# Nanobody recognition of a BrnT family toxin

The target is a BrnT family toxin from Pseudomonadota.

Target sequence: MDIEYDPAKDLANLAKHGLSLARAAELDVRAYIADDRFSEPRFRLYGYIDGEACCVAGTMRGETIRVISLRRAHAKEMRRYV

Starting nanobody, numbered sequentially along its chain: EVQLLESGGGLVQPGGSLRLSCAASGRISRALALAWFRQAPGKERELVSEIVMNGDIRYADSVKGRFTISRDNSKNTLYLQMNSLKPEDTAVYYCNALYLRRFRFLNYWGQGTLVTVSS

Modelled complex:
């Protein structure tokens, strides 16, 4: 598996958003958002999974990505960031 | 493996200009972020300017209006045009590229180029 995530967060994400965190691996990345790469390890990725606009939130631990959430992205987010 | 090589540093008088270049061995059009950082003696490395994947640009407050980041994807080169240089801009300037490959962040750094602003 190329993605890390907490199984409990995966279950919560599936319940809340209808998406397993494992599907973050399918994201066709179009935008990367982070405030400060050195002091804030959190980031968002915007892109498409099967043509649907999605947003992955995660943390950077060294070179490793830990996925926190995966949800569909709003159209205004896509216009602003993509 | 991406290699980054900075050039264009040197000694310049206050008010002068320099243009830094960073040649990349890999496609910079694939980078999530391309950036210039700098580190003055006795200080921590700080972000100077960044271009992210969608083309959005940000600058440190201390350089806004004086520095311009740009890229040339066909030459795999990142640039920093530095105008109205001040002694406070004296530092080693580093090129940085962030990639996503196989769901890992890959952070590449150049060796640095020294910029000295002094009379």
């Amino acid at each position: 598996m190329d993605i890390e995530y907490d199984p409990a967060k995966d279950l919560a994400n599936l319940a809340k958003h209808g998406l397993s965190l494992a599907r973050a691996a399918e994201l066709d990345v179009r935008a990367y958002i982070a405030d400060d790469r050195f002091s804030e390890p959190r980031f968002r990725l915007y892109g498409y999974i099967d043509g649907e606009a999605c947003c992955v939130a995660g943390t950077m631990r060294g070179e490793t990505i830990r996925v926190i959430s995966l949800r569909r992205a709003h159209a205004k987010e896509m216009r602003r960031y993509v | 493996e991406v290699q980054l090589l900075e050039s264009g540093g040197g000694l310049v008088q206050p008010g002068g200009s320099l243009r830094l270049s960073c040649a990349a061995s890999g496609r910079i059009s694939r980078a999530l972020a391309l950036a210039w950082f700098r580190q003055a003696p006795g200080k921590e490395r700080e972000l100077v300017s960044e271009i992210v994947m969608n083309g959005d640009i940000r600058y440190a407050d201390s350089v806004k209006g004086r520095f311009t980041i740009s890229r040339d994807n066909s030459k795999n080169t990142l640039y920093l045009q530095m105008n109205s240089l001040k002694p406070e801009d004296t530092a080693v300037y580093y090129c940085n590229a962030l990639y996503l490959r196989r769901f890992r962040f890959l952070n590449y750094w150049g060796q640095g180029t020294l910029v000295t602003v002094s009379s």

Every structure and every effect on binding described here is computed rather than measured.

Round 1. Leu98Ile, in CDR3 of the binder, is predicted to destabilize binding. Leucine lies against the target's Tyr32 and Arg37, whereas isoleucine keeps only Arg37. Binder Arg58 also loses a hydrogen bond to the backbone of target Asp35, and binder Arg104 its salt bridge with target Glu63. The two side chains are isomers, so shape is the likely cause: isoleucine branches closer to the backbone. The starting design remains the template, the best design so far and the basis for each replacement.

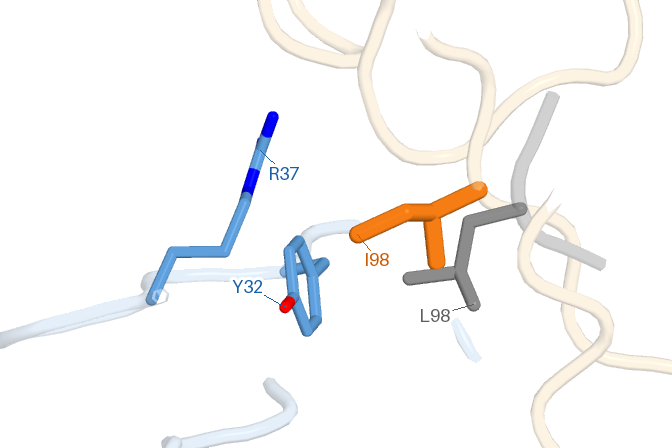
Leu98Ile beside target Tyr32 and Arg37, with the old side chain gray, the new one orange and target residues blue. Each close-up shows one of several predicted models, with close polar atoms joined by dashes; only those that persist from model to model count as bonds in the text.

Round 2. The expectation is that Glu50Trp, in CDR2, weakens binding. Glutamate forms a salt bridge with target Arg37. Tryptophan instead rests against Arg37 and Tyr32, and binder Leu100 gains contact with target Ile65. An aromatic ring can be a good neighbor for arginine, but here the added packing apparently falls short of replacing the charge pair. Glu50 is retained.

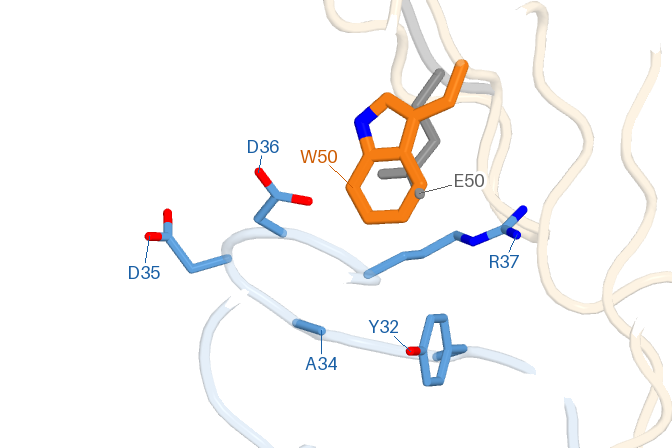
Glu50Trp with target Tyr32, Ala34, Asp35, Asp36 and Arg37.

Round 3. With Phe105Asn, in CDR3, predicted affinity falls steeply. The phenylalanine ring sits among the target's Tyr32, Phe43, Met60 and Ile65, while its backbone hydrogen-bonds to that of Glu63. The variant yields no reliable model of the complex, so its contacts are unknown. A small polar amide is presumably a poor filling for so hydrophobic a site. The template is unchanged.

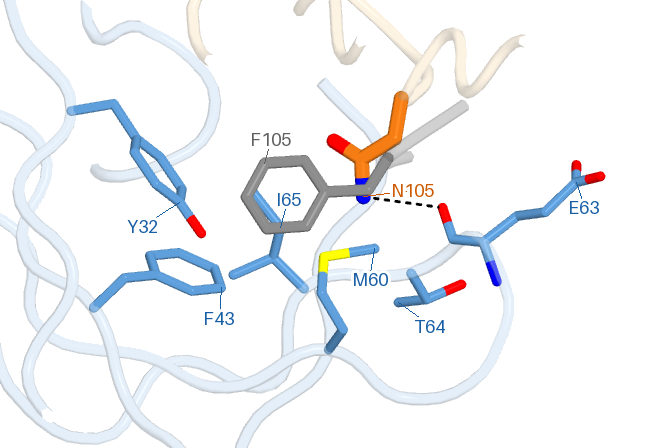
Phe105Asn with target Tyr32, Phe43, Met60, Glu63 and Ile65.

Round 4. Phe103Tyr, also in CDR3, is computed to be destabilizing for binding. Phenylalanine touches target Ile3 and the helical residues Ala24 and Ala25. Tyrosine keeps Ile3 and Ala25 and adds a hydrogen bond to the Ala25 backbone, but loses Ala24. A hydroxyl gives up bonds to water on entering an interface, and the new bond may not repay both that cost and the lost packing. Phe103 stays.

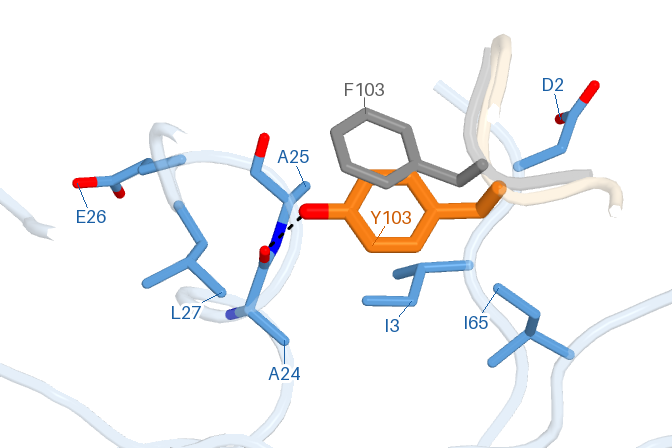
Phe103Tyr with target Ile3, Ala24, Ala25 and their neighbors.

Round 5. The prediction is that Leu32Ile, in CDR1, leaves binding essentially unchanged. Both side chains lie against the target's Tyr32. Elsewhere, binder Met53 picks up target Ala31 and binder Phe103 picks up target Met1, without evident benefit. Unlike position 98, this position seems to accept either branching pattern. The template keeps leucine.

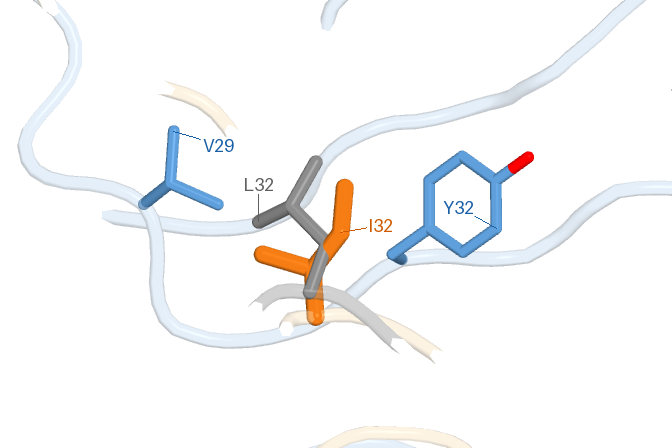
Leu32Ile with target Val29 and Tyr32.

Round 6. With Met53Tyr, in CDR2, the modelled affinity drops sharply. Methionine rests on Val29 and Arg30 in a strand of the target, and the tyrosine variant cannot be placed on the target with confidence. A slender, flexible chain can probably follow this surface in a way that a rigid ring cannot. The replacement is set aside.

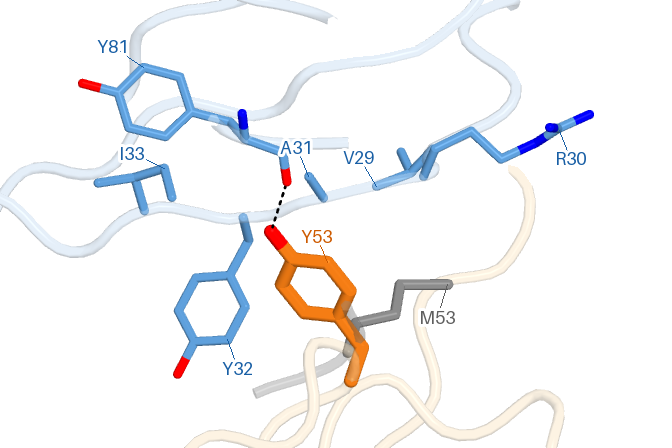
Met53Tyr with target residues Val29 through Ile33, and Tyr81.

Round 7. Phe105Trp is predicted to destabilize binding, though less severely than asparagine at the same position. No dependable bound arrangement emerges to compare with that of phenylalanine against target Tyr32, Phe43, Met60 and Ile65. Tryptophan is largely hydrophobic, so the result suggests that the site also limits size or shape. The template is kept.

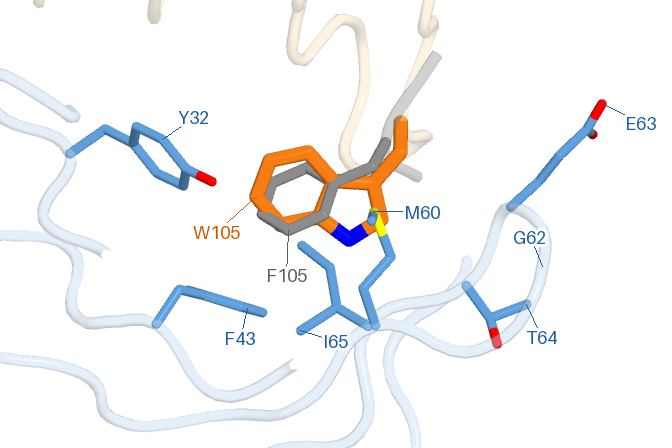
Phe105Trp with target Tyr32, Phe43, Met60, Glu63 and Ile65.

Round 8. The calculation indicates that Glu50Gln greatly weakens binding. Glutamine is almost the same size as glutamate but is neutral, so it cannot form the salt bridge with target Arg37. The complex is no longer modelled convincingly. This near match in shape points to charge as the important property; tryptophan may have fared less badly because it offers packing in exchange. Glu50 remains.

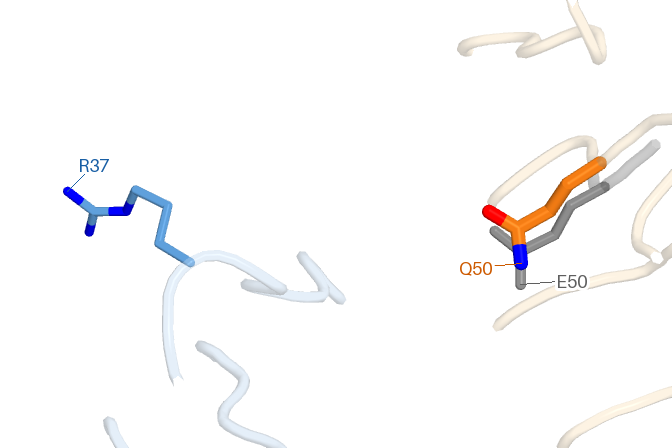
Glu50Gln with target Arg37.

Round 9. With Asn54Gln, in CDR2, predicted affinity rises. Asparagine hydrogen-bonds to the backbone of target Tyr81, in a helix at the end of the chain. Glutamine, one methylene longer, bonds instead to the backbone of target Tyr32 and lies against Ala31, which the neighboring binder Met53 now touches too. The extra reach seems to let the amide engage the strand that the binder already grips. This variant becomes the template.

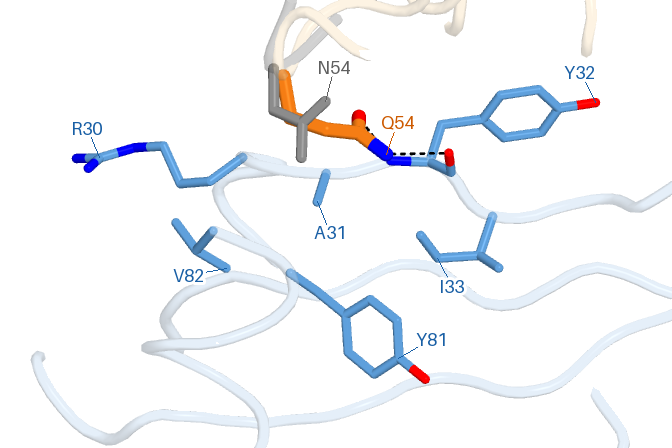
Asn54Gln with target Arg30, Ala31, Tyr32, Ile33, Tyr81 and Val82.

Round 10. Phe105Arg is computed to be strongly destabilizing for binding. In the new template, phenylalanine contacts target Phe43, Met60 and Ile65; with arginine, the position of the binder becomes uncertain. Although the acidic target residue Glu63 is nearby, placing a charged group among nonpolar side chains is probably too costly. The Asn54Gln template stands.

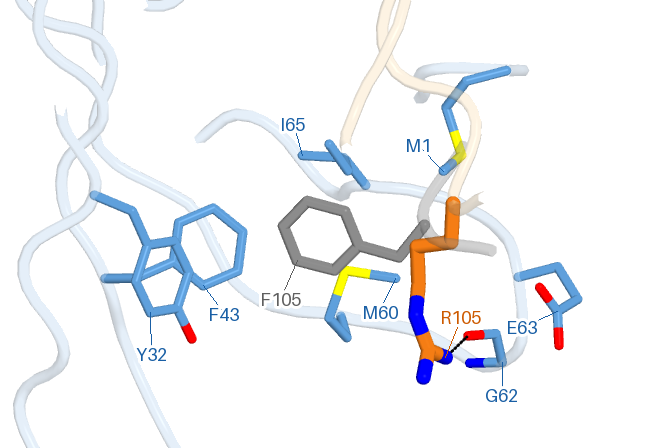
Phe105Arg with target Phe43, Met60, Glu63, Ile65 and surrounding residues.

Round 11. The expectation is that Arg102Tyr, in CDR3, makes little difference to binding. Arginine only grazes target Met1, while tyrosine settles against it. Chain ends are often mobile, which may be why a fuller contact here earns so little. Arg102 is retained.

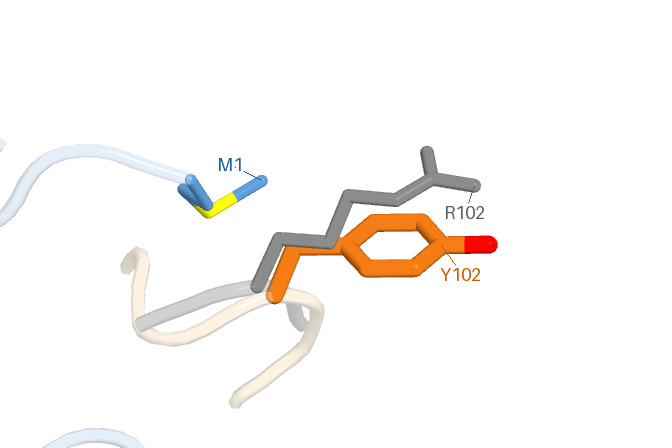
Arg102Tyr with target Met1.

Round 12. With Arg30Asp, in CDR1, modelled affinity stays about where it was. Neither side chain makes a persistent contact with the target, consistent with tolerance of a charge reversal. Elsewhere, binder Phe37 loses contact with target Phe38, and binder Arg58 and Asn96 lose hydrogen bonds to the target's Asp35 backbone and Arg37, respectively. The contacts do not explain why these losses cost so little. The template is unchanged.

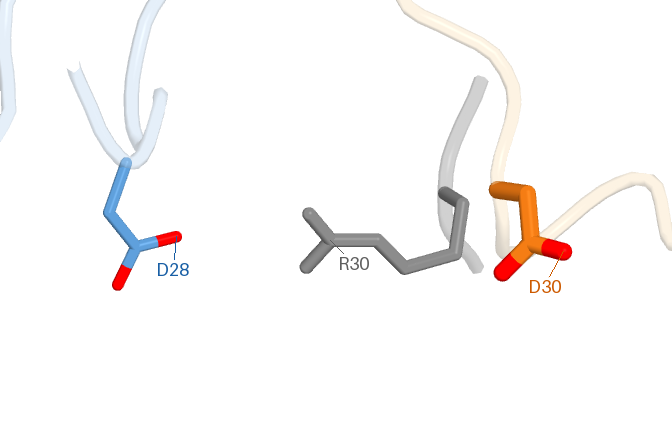
Arg30Asp with target Asp28.

Round 13. Met53Trp is predicted to destabilize binding severely. Methionine now spans target Val29, Arg30 and Ala31, and the tryptophan variant gives no trustworthy bound structure. Together with the tyrosine result, this suggests that there is little room for a bulky aromatic ring against this strand. Met53 stays.

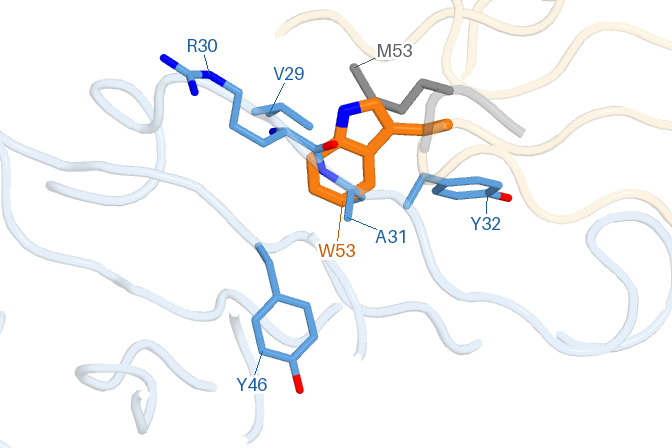
Met53Trp, overlaid on the template's bound position, with target Val29, Arg30, Ala31, Tyr32 and Tyr46.

Round 14. The prediction is that Glu50Ala weakens binding by a large margin. A methyl group cannot reproduce the salt bridge with target Arg37, and no binding mode is established with confidence. Alanine offers neither the charge of glutamate nor the broad surface of tryptophan, which plausibly explains why it fares as poorly as glutamine. Glu50 is kept.

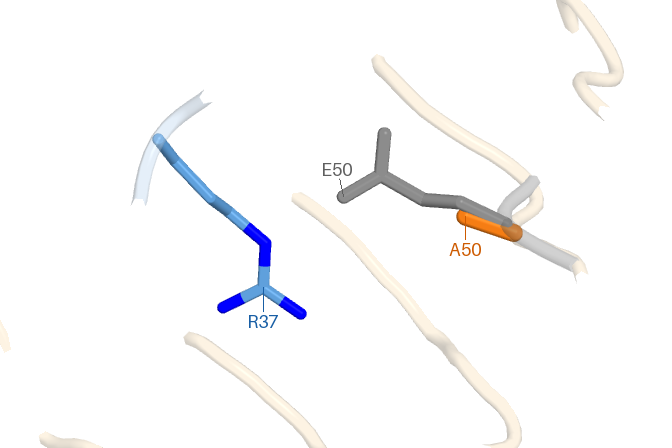
Glu50Ala, overlaid on the template's bound position, with target Arg37.

Round 15. With Gln54Leu, computed affinity falls markedly. Glutamine combines packing on target Ala31 with a hydrogen bond to the target's Tyr32 backbone. Leucine has comparable bulk but no polar group, and its placement on the target is unresolved. Both asparagine and glutamine find a backbone partner from this position, so hydrogen bonding appears central to its role. The template keeps Gln54.

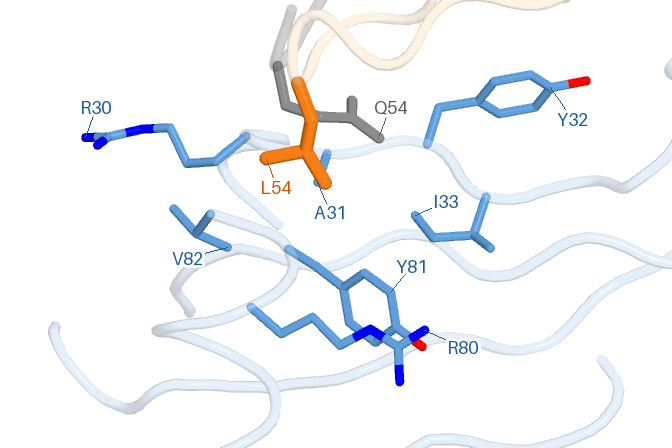
Gln54Leu with target Ala31, Tyr32, Tyr81 and their neighbors.

Round 16. Asn107Glu, in CDR3, is predicted to be roughly neutral for binding. Asparagine hydrogen-bonds to target Arg37 in the template. Glutamate, despite its complementary charge, holds no lasting contact with the target, while binder Leu100 gains contact with target Val29. The hydrogen bond seems dispensable, and an acid near an arginine does not guarantee a salt bridge. Asn107 remains.

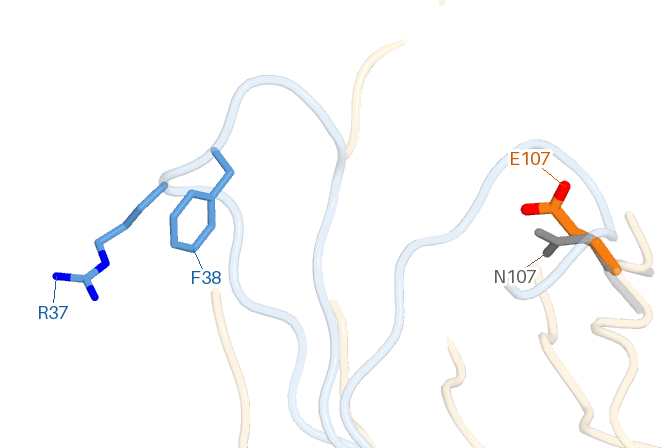
Asn107Glu with target Arg37 and Phe38.

Round 17. The calculation indicates that Phe105Met strengthens binding. Methionine keeps the contacts with target Phe43, Met60 and Ile65. It also recovers the hydrogen bond between the backbones of residue 105 and target Glu63, present in the starting design but absent from the template. Binder Leu106 gains contact with target Glu63, and binder Leu100 with target Val29. A flexible nonpolar chain probably fills the site while letting the loop settle closer, without the polarity of asparagine or arginine or the bulk of tryptophan. This variant becomes the template.

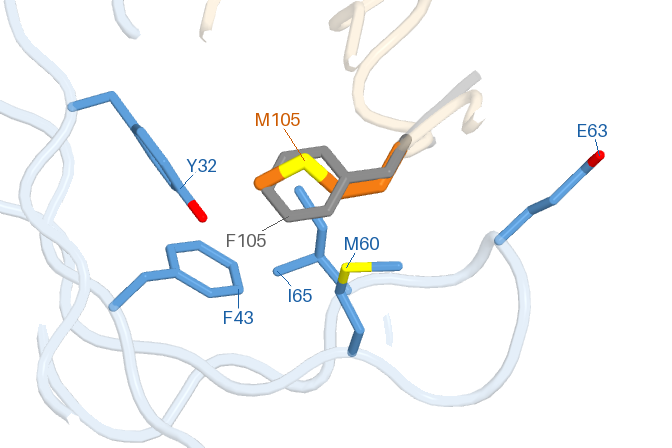
Phe105Met with target Tyr32, Phe43, Met60, Glu63 and Ile65.

The best design overall carries Asn54Gln/Phe105Met. It is predicted to bind far better than the starting nanobody, although confidence in its modelled interface is only moderate.

Final sequence: EVQLLESGGGLVQPGGSLRLSCAASGRISRALALAWFRQAPGKERELVSEIVMQGDIRYADSVKGRFTISRDNSKNTLYLQMNSLKPEDTAVYYCNALYLRRFRMLNYWGQGTLVTVSS

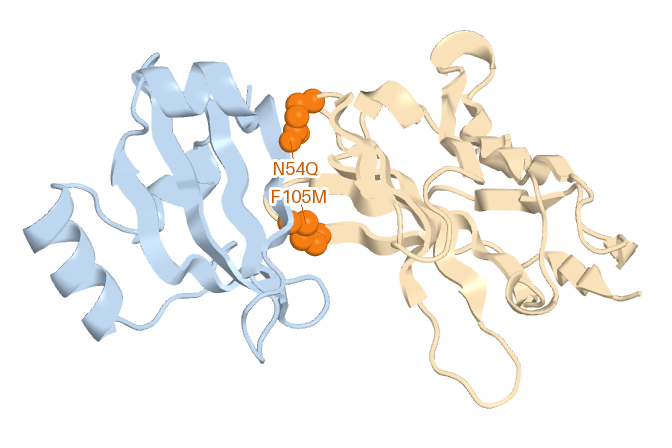
The final complex, with the target pale blue, the binder pale orange and the side chains that differ from the start as orange spheres.

Against this target, the predictions favor a binder that covers two neighboring surfaces. The first is the target strand from Val29 to Tyr32. Binder Leu32, Ala33, Val52 and Leu98 gather around target Tyr32, while binder Met53 and Leu100 rest on target Val29. Position 53 does best with flexible methionine, and position 98 prefers leucine to isoleucine. Position 54 calls for an amide long enough to reach the target's Tyr32 backbone, as glutamine does.

The second surface is nonpolar and is served by CDR3. Binder Phe103 contacts target Ile3, Ala24, Ala25, Ile65 and Val67 in the final model, and does better without a hydroxyl. Position 105 favors a hydrophobic side chain of moderate size, methionine ahead of phenylalanine, against target Phe43, Met60 and Ile65, with its backbone bonded to target Glu63.

The predictions also favor glutamate at binder position 50. Its salt bridge with target Arg37 is the likely reason, although that pairing is not among the contacts of the final model, which instead pairs binder Arg58 with target Asp36. Binder positions 30, 32, 102 and 107 tolerate the single replacement tried at each, with no clear gain. The changes to avoid are removal of the charge at 50, large aromatic rings at 53, loss of the polar group at 54, and polar, charged or oversized side chains at 105.